# Side-chain swaps in a nanobody against LolA

The target is the bacterial outer membrane lipoprotein carrier protein LolA.

Target sequence: MFRRRLLHHGPSHFRQRGDVLRFRLPRGIARRGRFGLLGLILLLPLLTAWADSWEGLRAAAQGITSLEARFVQKKTLPMLARPFLSEGRFSYQAPDRLRWEYDRPVRSVLIVNGRDIKRYRKERDGWREDTGAALSVMQTVMEEILHWQQGRFDANPHFEATLETGSEPKVTLTPKDPAWRKMLRRIELTLSRRQAGVMQSVRVVEDERSFTLLEFGQVAVNRPLPAARFRDVE

Starting nanobody, numbered sequentially rather than by an antibody scheme: EVQLVESGGGLVQPGRSLTLSCAASGFTVSIDVTGWYRQAPGKQRELVAAIFGSSTNYADSVKGRFTISRDNAKNSIYLQMNSLRPEDTALYYCARHYMIVFLSVIVWGQGTQVTVSS

The two are predicted to dock like this:
């Protein structure tokens, strides 16, 4: 597979930052439509190369200092006549801040700030903070999401990981712990073709007929995020 | 330990009303999605009504007839079932959806039988 060939005599991969890729086509970008498909063909390998290896995934994740997205979640269970739908927002600030917020059907907020984890639920008369043993499982889940955002899949202490490359790159995670395998068969992460380091969707398979699909959209990376986003419930 | 105990089922005539109760222990009903499901003989278990915060969700087949409510002081949820029909005959379960981001664990009660017959 070619990657970088710019500074070599033969066909070699050229190592570039994402902004350097844009620099390789400075004033010619405005005339790109006149070059046709040949100009686009030269750019395609660079646009998707980040997901060809574990190292590529980690390198792309290092380029993300913050991320915001909306999500739609669809939970399918055989005992439910219809899937359970929810939607919300996700915020990330490298290296260790996350906010997972549900907007519908009801509002809740899960905040990770370093080692601090808090969950809030909207009640009729205000927000209530959750406490107790449930937070430890939530902490484990949020720690895994942090690993994913950092591109750390192949050295994960809790999951075995495989990477499928190509036009729809996918990471598959299988729990190592037998106790977790009783609740979770695998997680499939489809990686974004448009934004390096970004997850397009997550499919969580509990068993053959029980799964959750998360679809992310409206993804913005590297925009400034206020510290209050990871401290305040609102 | 989490427990859900249903009560209030029974045999009733069509057009009558029943109120189901679910007393919860080991968690606070206001902090997770809780609700009522039912399973008729030979059918899949289906959502009847759910409540979380000030939001409610109802199956189309019961909208306008059934009302879910929550009493935080008693740590309980209720299902008011009006205008009962023979098709409402089922084993009714109280359930807690314990949501951990994209993971959910459902805790079920033992169920209470509702039979609507003329």
């Amino acid at each position: 597979m070619f990657r970088r060939r710019l500074l070599h005599h033969g066909p070699s991969h050229f190592r570039q930052r994402g902004d350097v890729l844009r620099f390789r086509l400075p004033r010619g970008i405005a005339r790109r439509g006149r070059f046709g498909l040949l100009g686009l063909i030269l750019l395609l390998p660079l646009l998707t190369a980040w997901a060809d290896s574990w190292e590529g995934l980690r390198a792309a994740a290092q380029g993300i200092t913050s991320l915001e997205a909306r999500f739609v979640q669809k939970k399918t269970l055989p005992m439910l006549a219809r899937p359970f739908l929810s939607e919300g927002r996700f915020s990330y600030q490298a290296p260790d801040r996350l906010r997972w917020e549900y907007d519908r059907p009801v509002r809740s907020v899960l905040i990770v700030n370093g080692r601090d984890i808090k969950r809030y639920r909207k009640e009729r008369d205000g927000w209530r903070e959750d406490t107790g043993a449930a937070l430890s499982v939530m902490q484990t889940v949020m720690e895994e999401i942090l690993h994913w955002q950092q591109g750390r899949f192949d050295a994960n202490p809790h999951f075995e990981a495989t990477l499928e490359t190509g036009s729809e790159p996918k990471v598959t995670l299988t729990p190592k712990d037998p106790a977790w395998r009783k609740m979770l068969r695998r997680i499939e992460l489809t990686l974004s073709r448009r934004q390096a380091g970004v997850m397009q969707s997550v499919r969580v398979v509990e068993d053959e007929r029980s799964f959750t699909l998360l679809e992310f959209g409206q993804v913005a990376v590297n925009r400034p995020l206020p510290a209050a986003r990871f401290r305040d419930v609102e | 330990e989490v427990q859900l105990v249903e009560s209030g089922g029974g045999l009733v005539q069509p057009g009558r009303s029943l109120t189901l109760s679910c007393a919860a222990s080991g968690f606070t009903v206001s902090i997770d999605v809780t609700g009522w499901y039912r399973q008729a003989p030979g059918k899949q278990r289906e959502l009847v009504a759910a409540i979380f915060g000030s939001s409610t969700n109802y199956a189309d087949s019961v909208k306008g007839r059934f009302t879910i409510s929550r009493d935080n002081a008693k740590n309980s949820i209720y299902l008011q079932m009006n205008s009962l029909r023979p098709e409402d005959t089922a084993l009714y379960y109280c359930a807690r959806h314990y949501m951990i981001v994209f993971l959910s664990v459902i805790v079920w009660g033992q169920g209470t039988q509702v039979t609507v017959s003329s």

All structures and effects on binding here are computed, so they are plausible estimates rather than measurements.

## The CDR1 and CDR3 loops

The first mutant carries Asp32→Glu in the nanobody's CDR1 and is predicted to bind about as tightly as its parent, the best design so far. Asp32 only grazes the target's Arg119, whereas the longer glutamate forms a salt bridge with target Arg121. The pose shifts too: nanobody Ile31 takes over from Phe52 against target Val106, and Val33 and Asn57 reach the target's Leu80 and Met79, respectively. These new contacts bring no evident net benefit, and Asp32 stays.

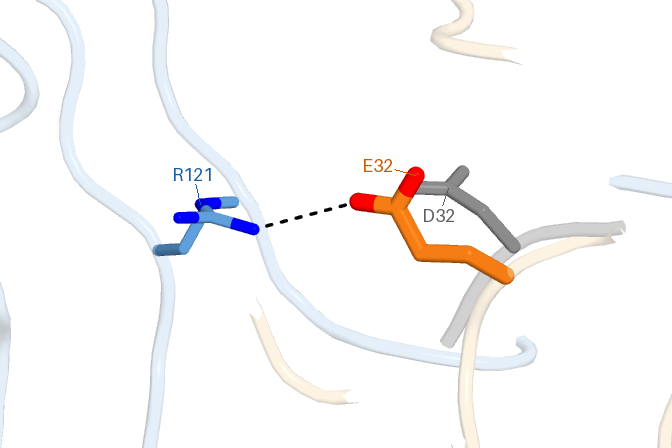
Asp32→Glu beside target Arg121, with the old binder laid onto the new pose, the old side chain in gray, the new one in orange and the target in blue. Throughout, dashed lines are the polar contacts of just the one model drawn; the discussion ignores those that don't recur across predictions.

Leu103→Asn, in CDR3, is expected to reduce affinity. The leucine lightly touches a mostly hydrophobic group of target residues: Val141, Trp180, Leu184, Val204 and Glu206. The mutant cannot be placed reliably on the target, so its contacts are unknown. A polar amide may be a poor match for such oily surroundings, and the parent keeps leucine.

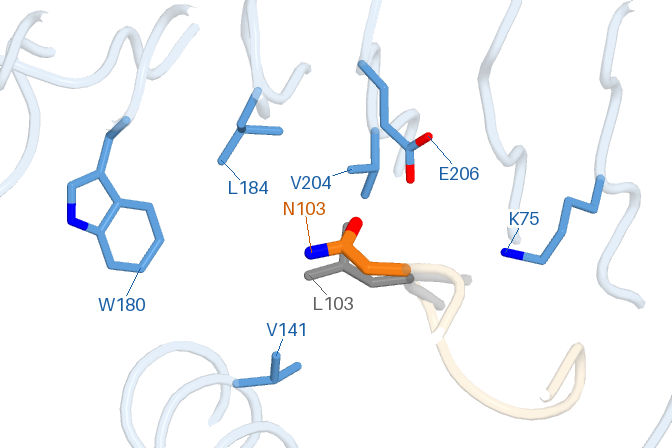
Leu103→Asn among target Lys75, Val141, Trp180, Leu184, Val204 and Glu206.

With Val33→Pro in CDR1, the nanobody is predicted to bind much more tightly. Valine only brushes the target's Phe84 and Val106, but in a shifted pose proline rests against Met79 and Leu80 in a target loop. CDR2 closes on the same loop: Ala50 meets Met79, Phe52 leaves Val106 for Leu80, and Asn57 hydrogen-bonds to the backbone of Pro78. Proline offers a nonpolar ring and restricts the backbone, which may hold CDR1 in a shape that suits this surface. This mutant becomes the parent.

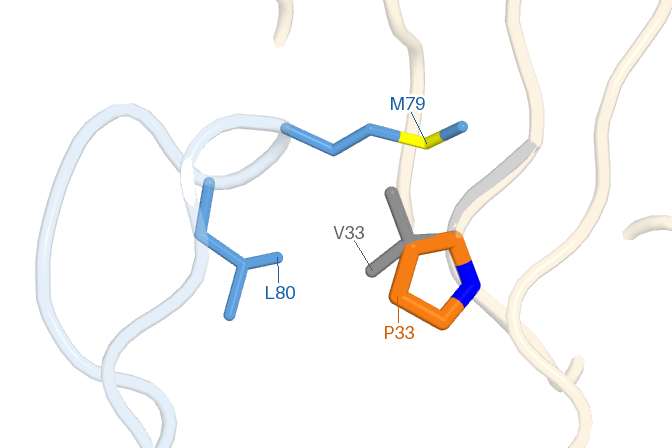
Val33→Pro with target Met79 and Leu80, the old binder superimposed on the new pose.

Back in CDR3, Ser104→Glu is expected to reduce affinity sharply. Serine hydrogen-bonds to the target's Glu206 through both side-chain and backbone interactions. Glutamate instead lies along target Lys75 and Leu77 and forms a salt bridge with the lysine, while the nanobody's Tyr37, Phe52 and His97 lose contacts with target Met79, Leu80 and Leu77. The salt bridge probably cannot repay the cost of putting a longer, negative side chain near Glu206. Serine is retained.

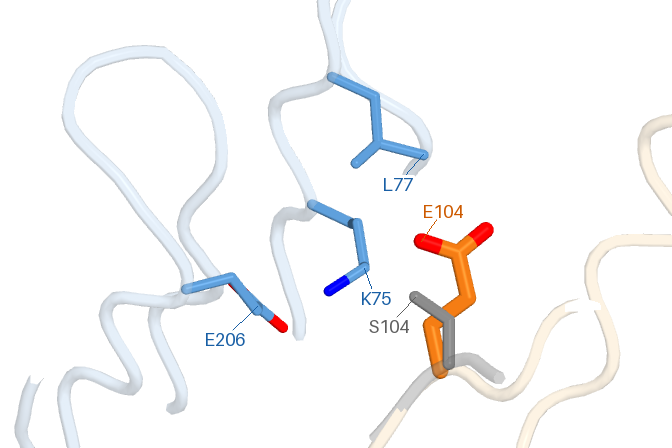
Ser104→Glu near target Lys75, Leu77 and Glu206.

The CDR1 swap Ile31→Asp is expected to enhance affinity. Isoleucine leans on the target's Arg121 without answering its charge, whereas aspartate makes a salt bridge to it. That pairing appears to outweigh the loss of a hydrogen bond from nanobody Asn57 to the backbone of target Met79. Glu32 reached the same arginine without a predicted gain, which suggests that the placement of an acid matters. Asp31 joins Pro33 in the parent.

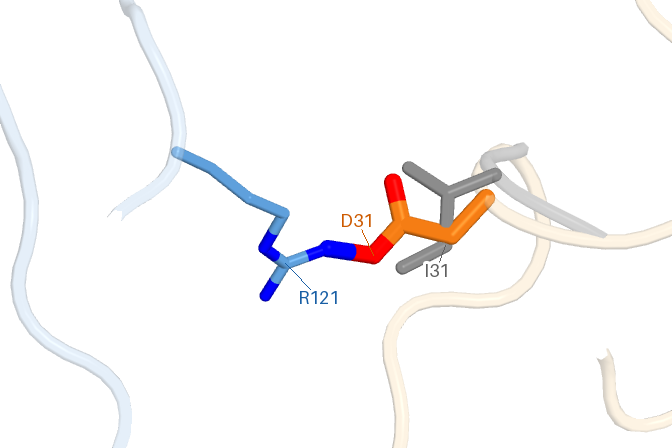
Ile31→Asp beside target Arg121, with the old binder laid onto the new pose.

## CDR3 and the hydrophobic pocket

The Phe102→Trp mutant is predicted to bind more weakly. The nanobody's phenylalanine sits among target Trp100, Ile145, Trp148, Val204 and Leu214, and makes a backbone hydrogen bond to Lys75. Tryptophan keeps most of these neighbors and adds Val141 and Ile187, but loses Trp100 and the hydrogen bond. The larger ring probably has to sit differently in the pocket, and the swap is dropped.

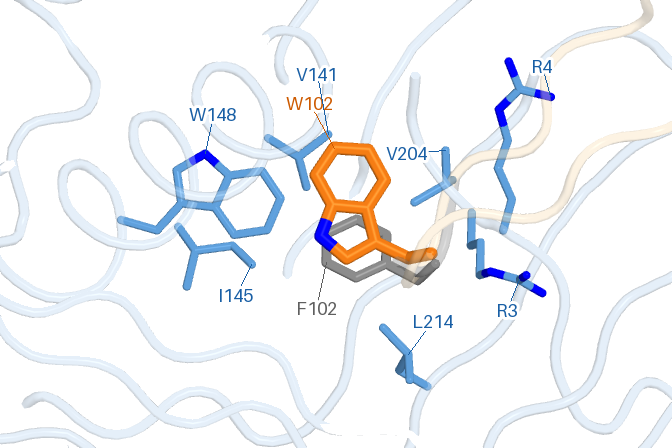
Phe102→Trp with target residues including Val141, Ile145, Trp148, Val204 and Leu214.

At the same position, Phe102→Glu brings a large fall in predicted affinity. The ring's pocket contacts give way to contact with target Val141 alone, and nanobody Ile100 loses target Val137. Elsewhere, nanobody Asp32 gains a salt bridge to target Arg121, but the nanobody's positive Arg96 also approaches that arginine. Losing the aromatic packing and putting a charge in a nonpolar pocket are the likely main costs. Phe102 remains.

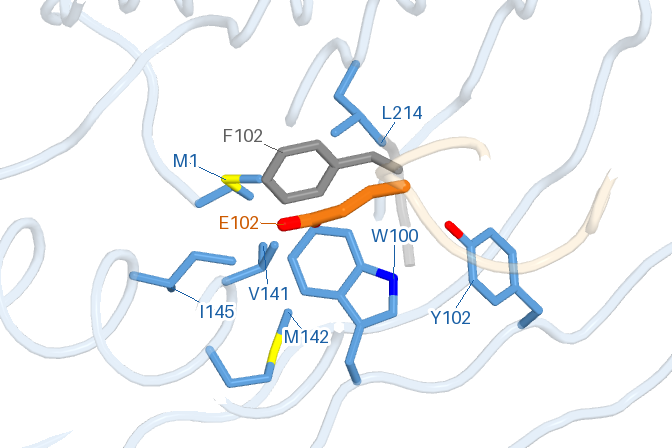
Phe102→Glu with target residues including Trp100, Tyr102, Val141, Met142, Ile145 and Leu214.

## Around the target's Met79 and Phe84

Gly53→Gln, in CDR2, is predicted to tighten binding. Glycine has no consistent contact with the target, and glutamine only skims the target's Phe84, Pro105 and Val106. Such light contacts do not clearly explain the gain, although replacing a flexible glycine may steady the loop. The parent now carries Asp31, Pro33 and Gln53.

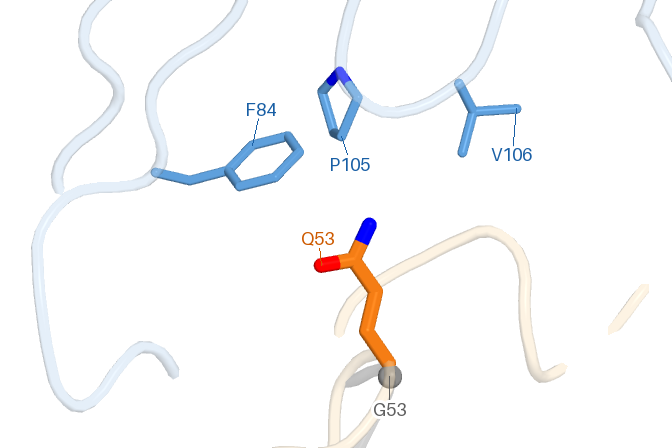
Gly53→Gln near target Phe84, Pro105 and Val106.

Much weaker binding is predicted for Gly35→Arg, at the end of CDR1. Glycine lies just within reach of target Met79. Arginine presses against that methionine, but the pose shifts: nanobody Tyr37 and Leu47 lose Met79, and Pro33 loses target Leu80. The long, charged side chain seems to take up space the target loop needs, so glycine stays.

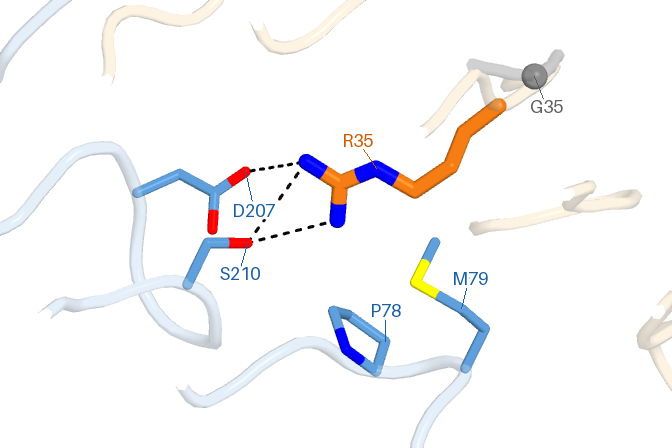
Gly35→Arg with target Pro78, Met79, Asp207 and Ser210, the old binder superimposed on the new pose.

In CDR2, Ala50→Arg is expected to reduce affinity greatly. Alanine's methyl group sits directly against target Met79. No dependable pose emerges for the mutant, so crowding is only an inference, but a site that fits a methyl group may well have no room for arginine. The parent keeps Ala50.

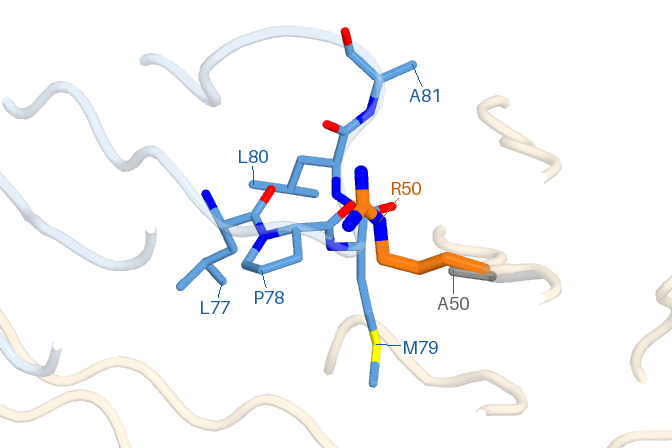
Ala50→Arg, with the mutant laid onto the parent's pose beside target Leu77, Pro78, Met79, Leu80 and Ala81.

## Along the CDR3 and CDR2 contact surfaces

The CDR3 mutant Ile100→Glu is predicted to bind far more weakly. Isoleucine lies against Val137 and Met138 on a target helix. Glutamate instead forms salt bridges with target Arg119 and Arg121 and a hydrogen bond with Ser108, and its nanobody neighbors Met99 and Val101 pick up new contacts. Charged groups must give up water to pair, which may be why these bonds fail to replace the hydrophobic contact with the helix. Ile100 is kept.

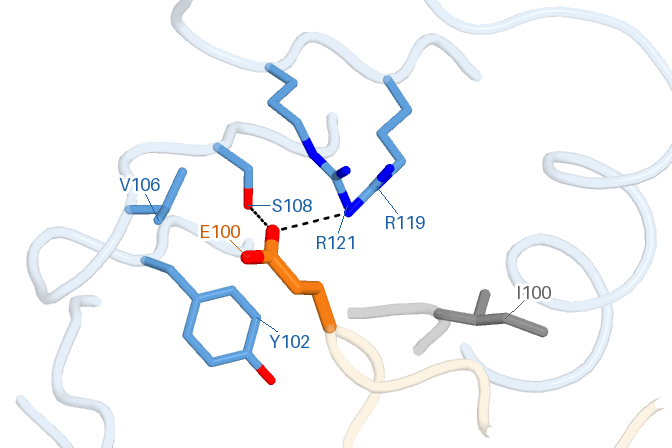
Ile100→Glu with target Tyr102, Val106, Ser108, Arg119 and Arg121, the old binder laid onto the new pose.

Phe52→Asp, in CDR2, is expected to lower affinity. Both side chains touch the target's Leu80 and Phe84, but a small carboxylate is presumably a poorer partner for them than an aromatic ring. Nanobody Tyr37 also loses target Met79, and new contacts from nanobody Pro33, Gln53 and Asn57 apparently do not compensate. The parent is unchanged.

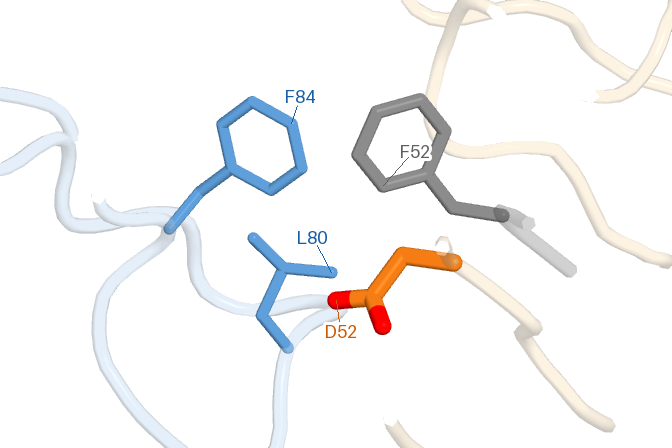
Phe52→Asp beside target Leu80 and Phe84.

With Phe52→Val, predicted binding is much weaker than the parent's. Valine keeps target Leu80 but no longer reaches Phe84. The salt bridge from nanobody Asp31 to target Arg121 disappears, and Asn57 moves its hydrogen bond from the target backbone at Pro78 to Met79. Since valine costs more than aspartate, hydrophobicity alone cannot explain this position; shape and contact with Phe84 may matter more. Phe52 stays.

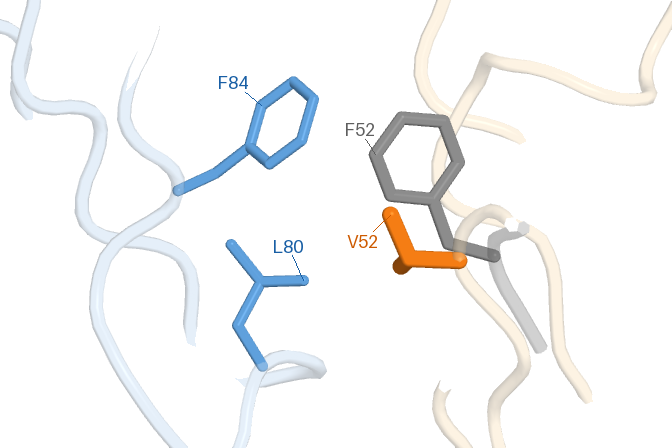
Phe52→Val beside target Leu80 and Phe84.

Ser104→Thr, in CDR3, leaves predicted affinity essentially unchanged. In the current parent, serine makes a hydrogen bond to target Lys75 and a backbone hydrogen bond to Glu206. Threonine preserves both and adds contact with target Leu77. Elsewhere, the nanobody gains polar bonds to target Arg119 and Arg121, but its Arg96 nears the like-charged Arg121 and some of its packing around target Leu77 and Met79 is lost. A small hydroxyl side chain seems to suit the site, and with no gain the parent keeps serine.

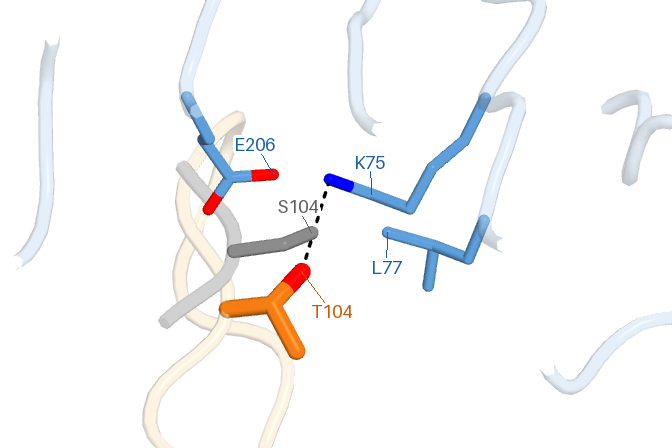
Ser104→Thr near target Lys75, Leu77 and Glu206.

The CDR3 swap Met99→Val is expected to reduce affinity. Methionine lies against target Lys75, which valine hardly reaches. A long, flexible side chain can probably follow the lysine's hydrocarbon stem better than a short, branched one. Met99 is retained.

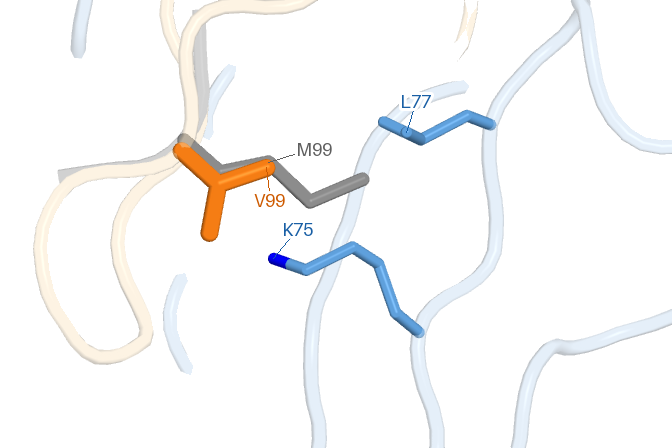
Met99→Val near target Lys75 and Leu77.

## The whole interface

The best design carries Ile31→Asp/Val33→Pro/Gly53→Gln. It is predicted to bind much more tightly than the starting nanobody, and its interface is modelled with confidence.

Final sequence: EVQLVESGGGLVQPGRSLTLSCAASGFTVSDDPTGWYRQAPGKQRELVAAIFQSSTNYADSVKGRFTISRDNAKNSIYLQMNSLRPEDTALYYCARHYMIVFLSVIVWGQGTQVTVSS

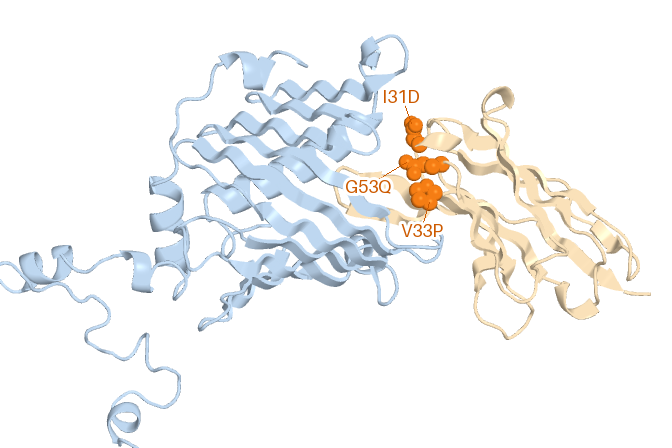
The final complex, with LolA in pale blue, the nanobody in pale orange and the side chains of Ile31→Asp/Val33→Pro/Gly53→Gln as orange spheres.

The predictions favor a binder with a largely hydrophobic CDR3. Phe102 fills the pocket lined by the target's Trp100, Ile145, Trp148, Val204 and Leu214, where even tryptophan does less well. Nanobody Ile100 covers the helix at Val137 and Met138, Leu103 meets target Val204, and the long Met99 reaches target Lys75. Position 104 suits serine or threonine, which hydrogen-bond to the target's Lys75 and Glu206.

Around the target's Met79 and Leu80, the predictions favor a close, nonpolar fit: proline at nanobody position 33, small residues at 35 and 50, and phenylalanine at 52, with framework Tyr37 and Leu47 also touching Met79. Glutamine is preferred to glycine at 53, and aspartate at 31 complements target Arg121.

The swaps to avoid put polar or charged groups at the hydrophobic CDR3 positions, crowd target Met79 with arginine, shorten the side chains at 52 or 99, or place glutamate at 104. In these models, a new salt bridge does not make up for disrupting the hydrophobic packing that carries the interface.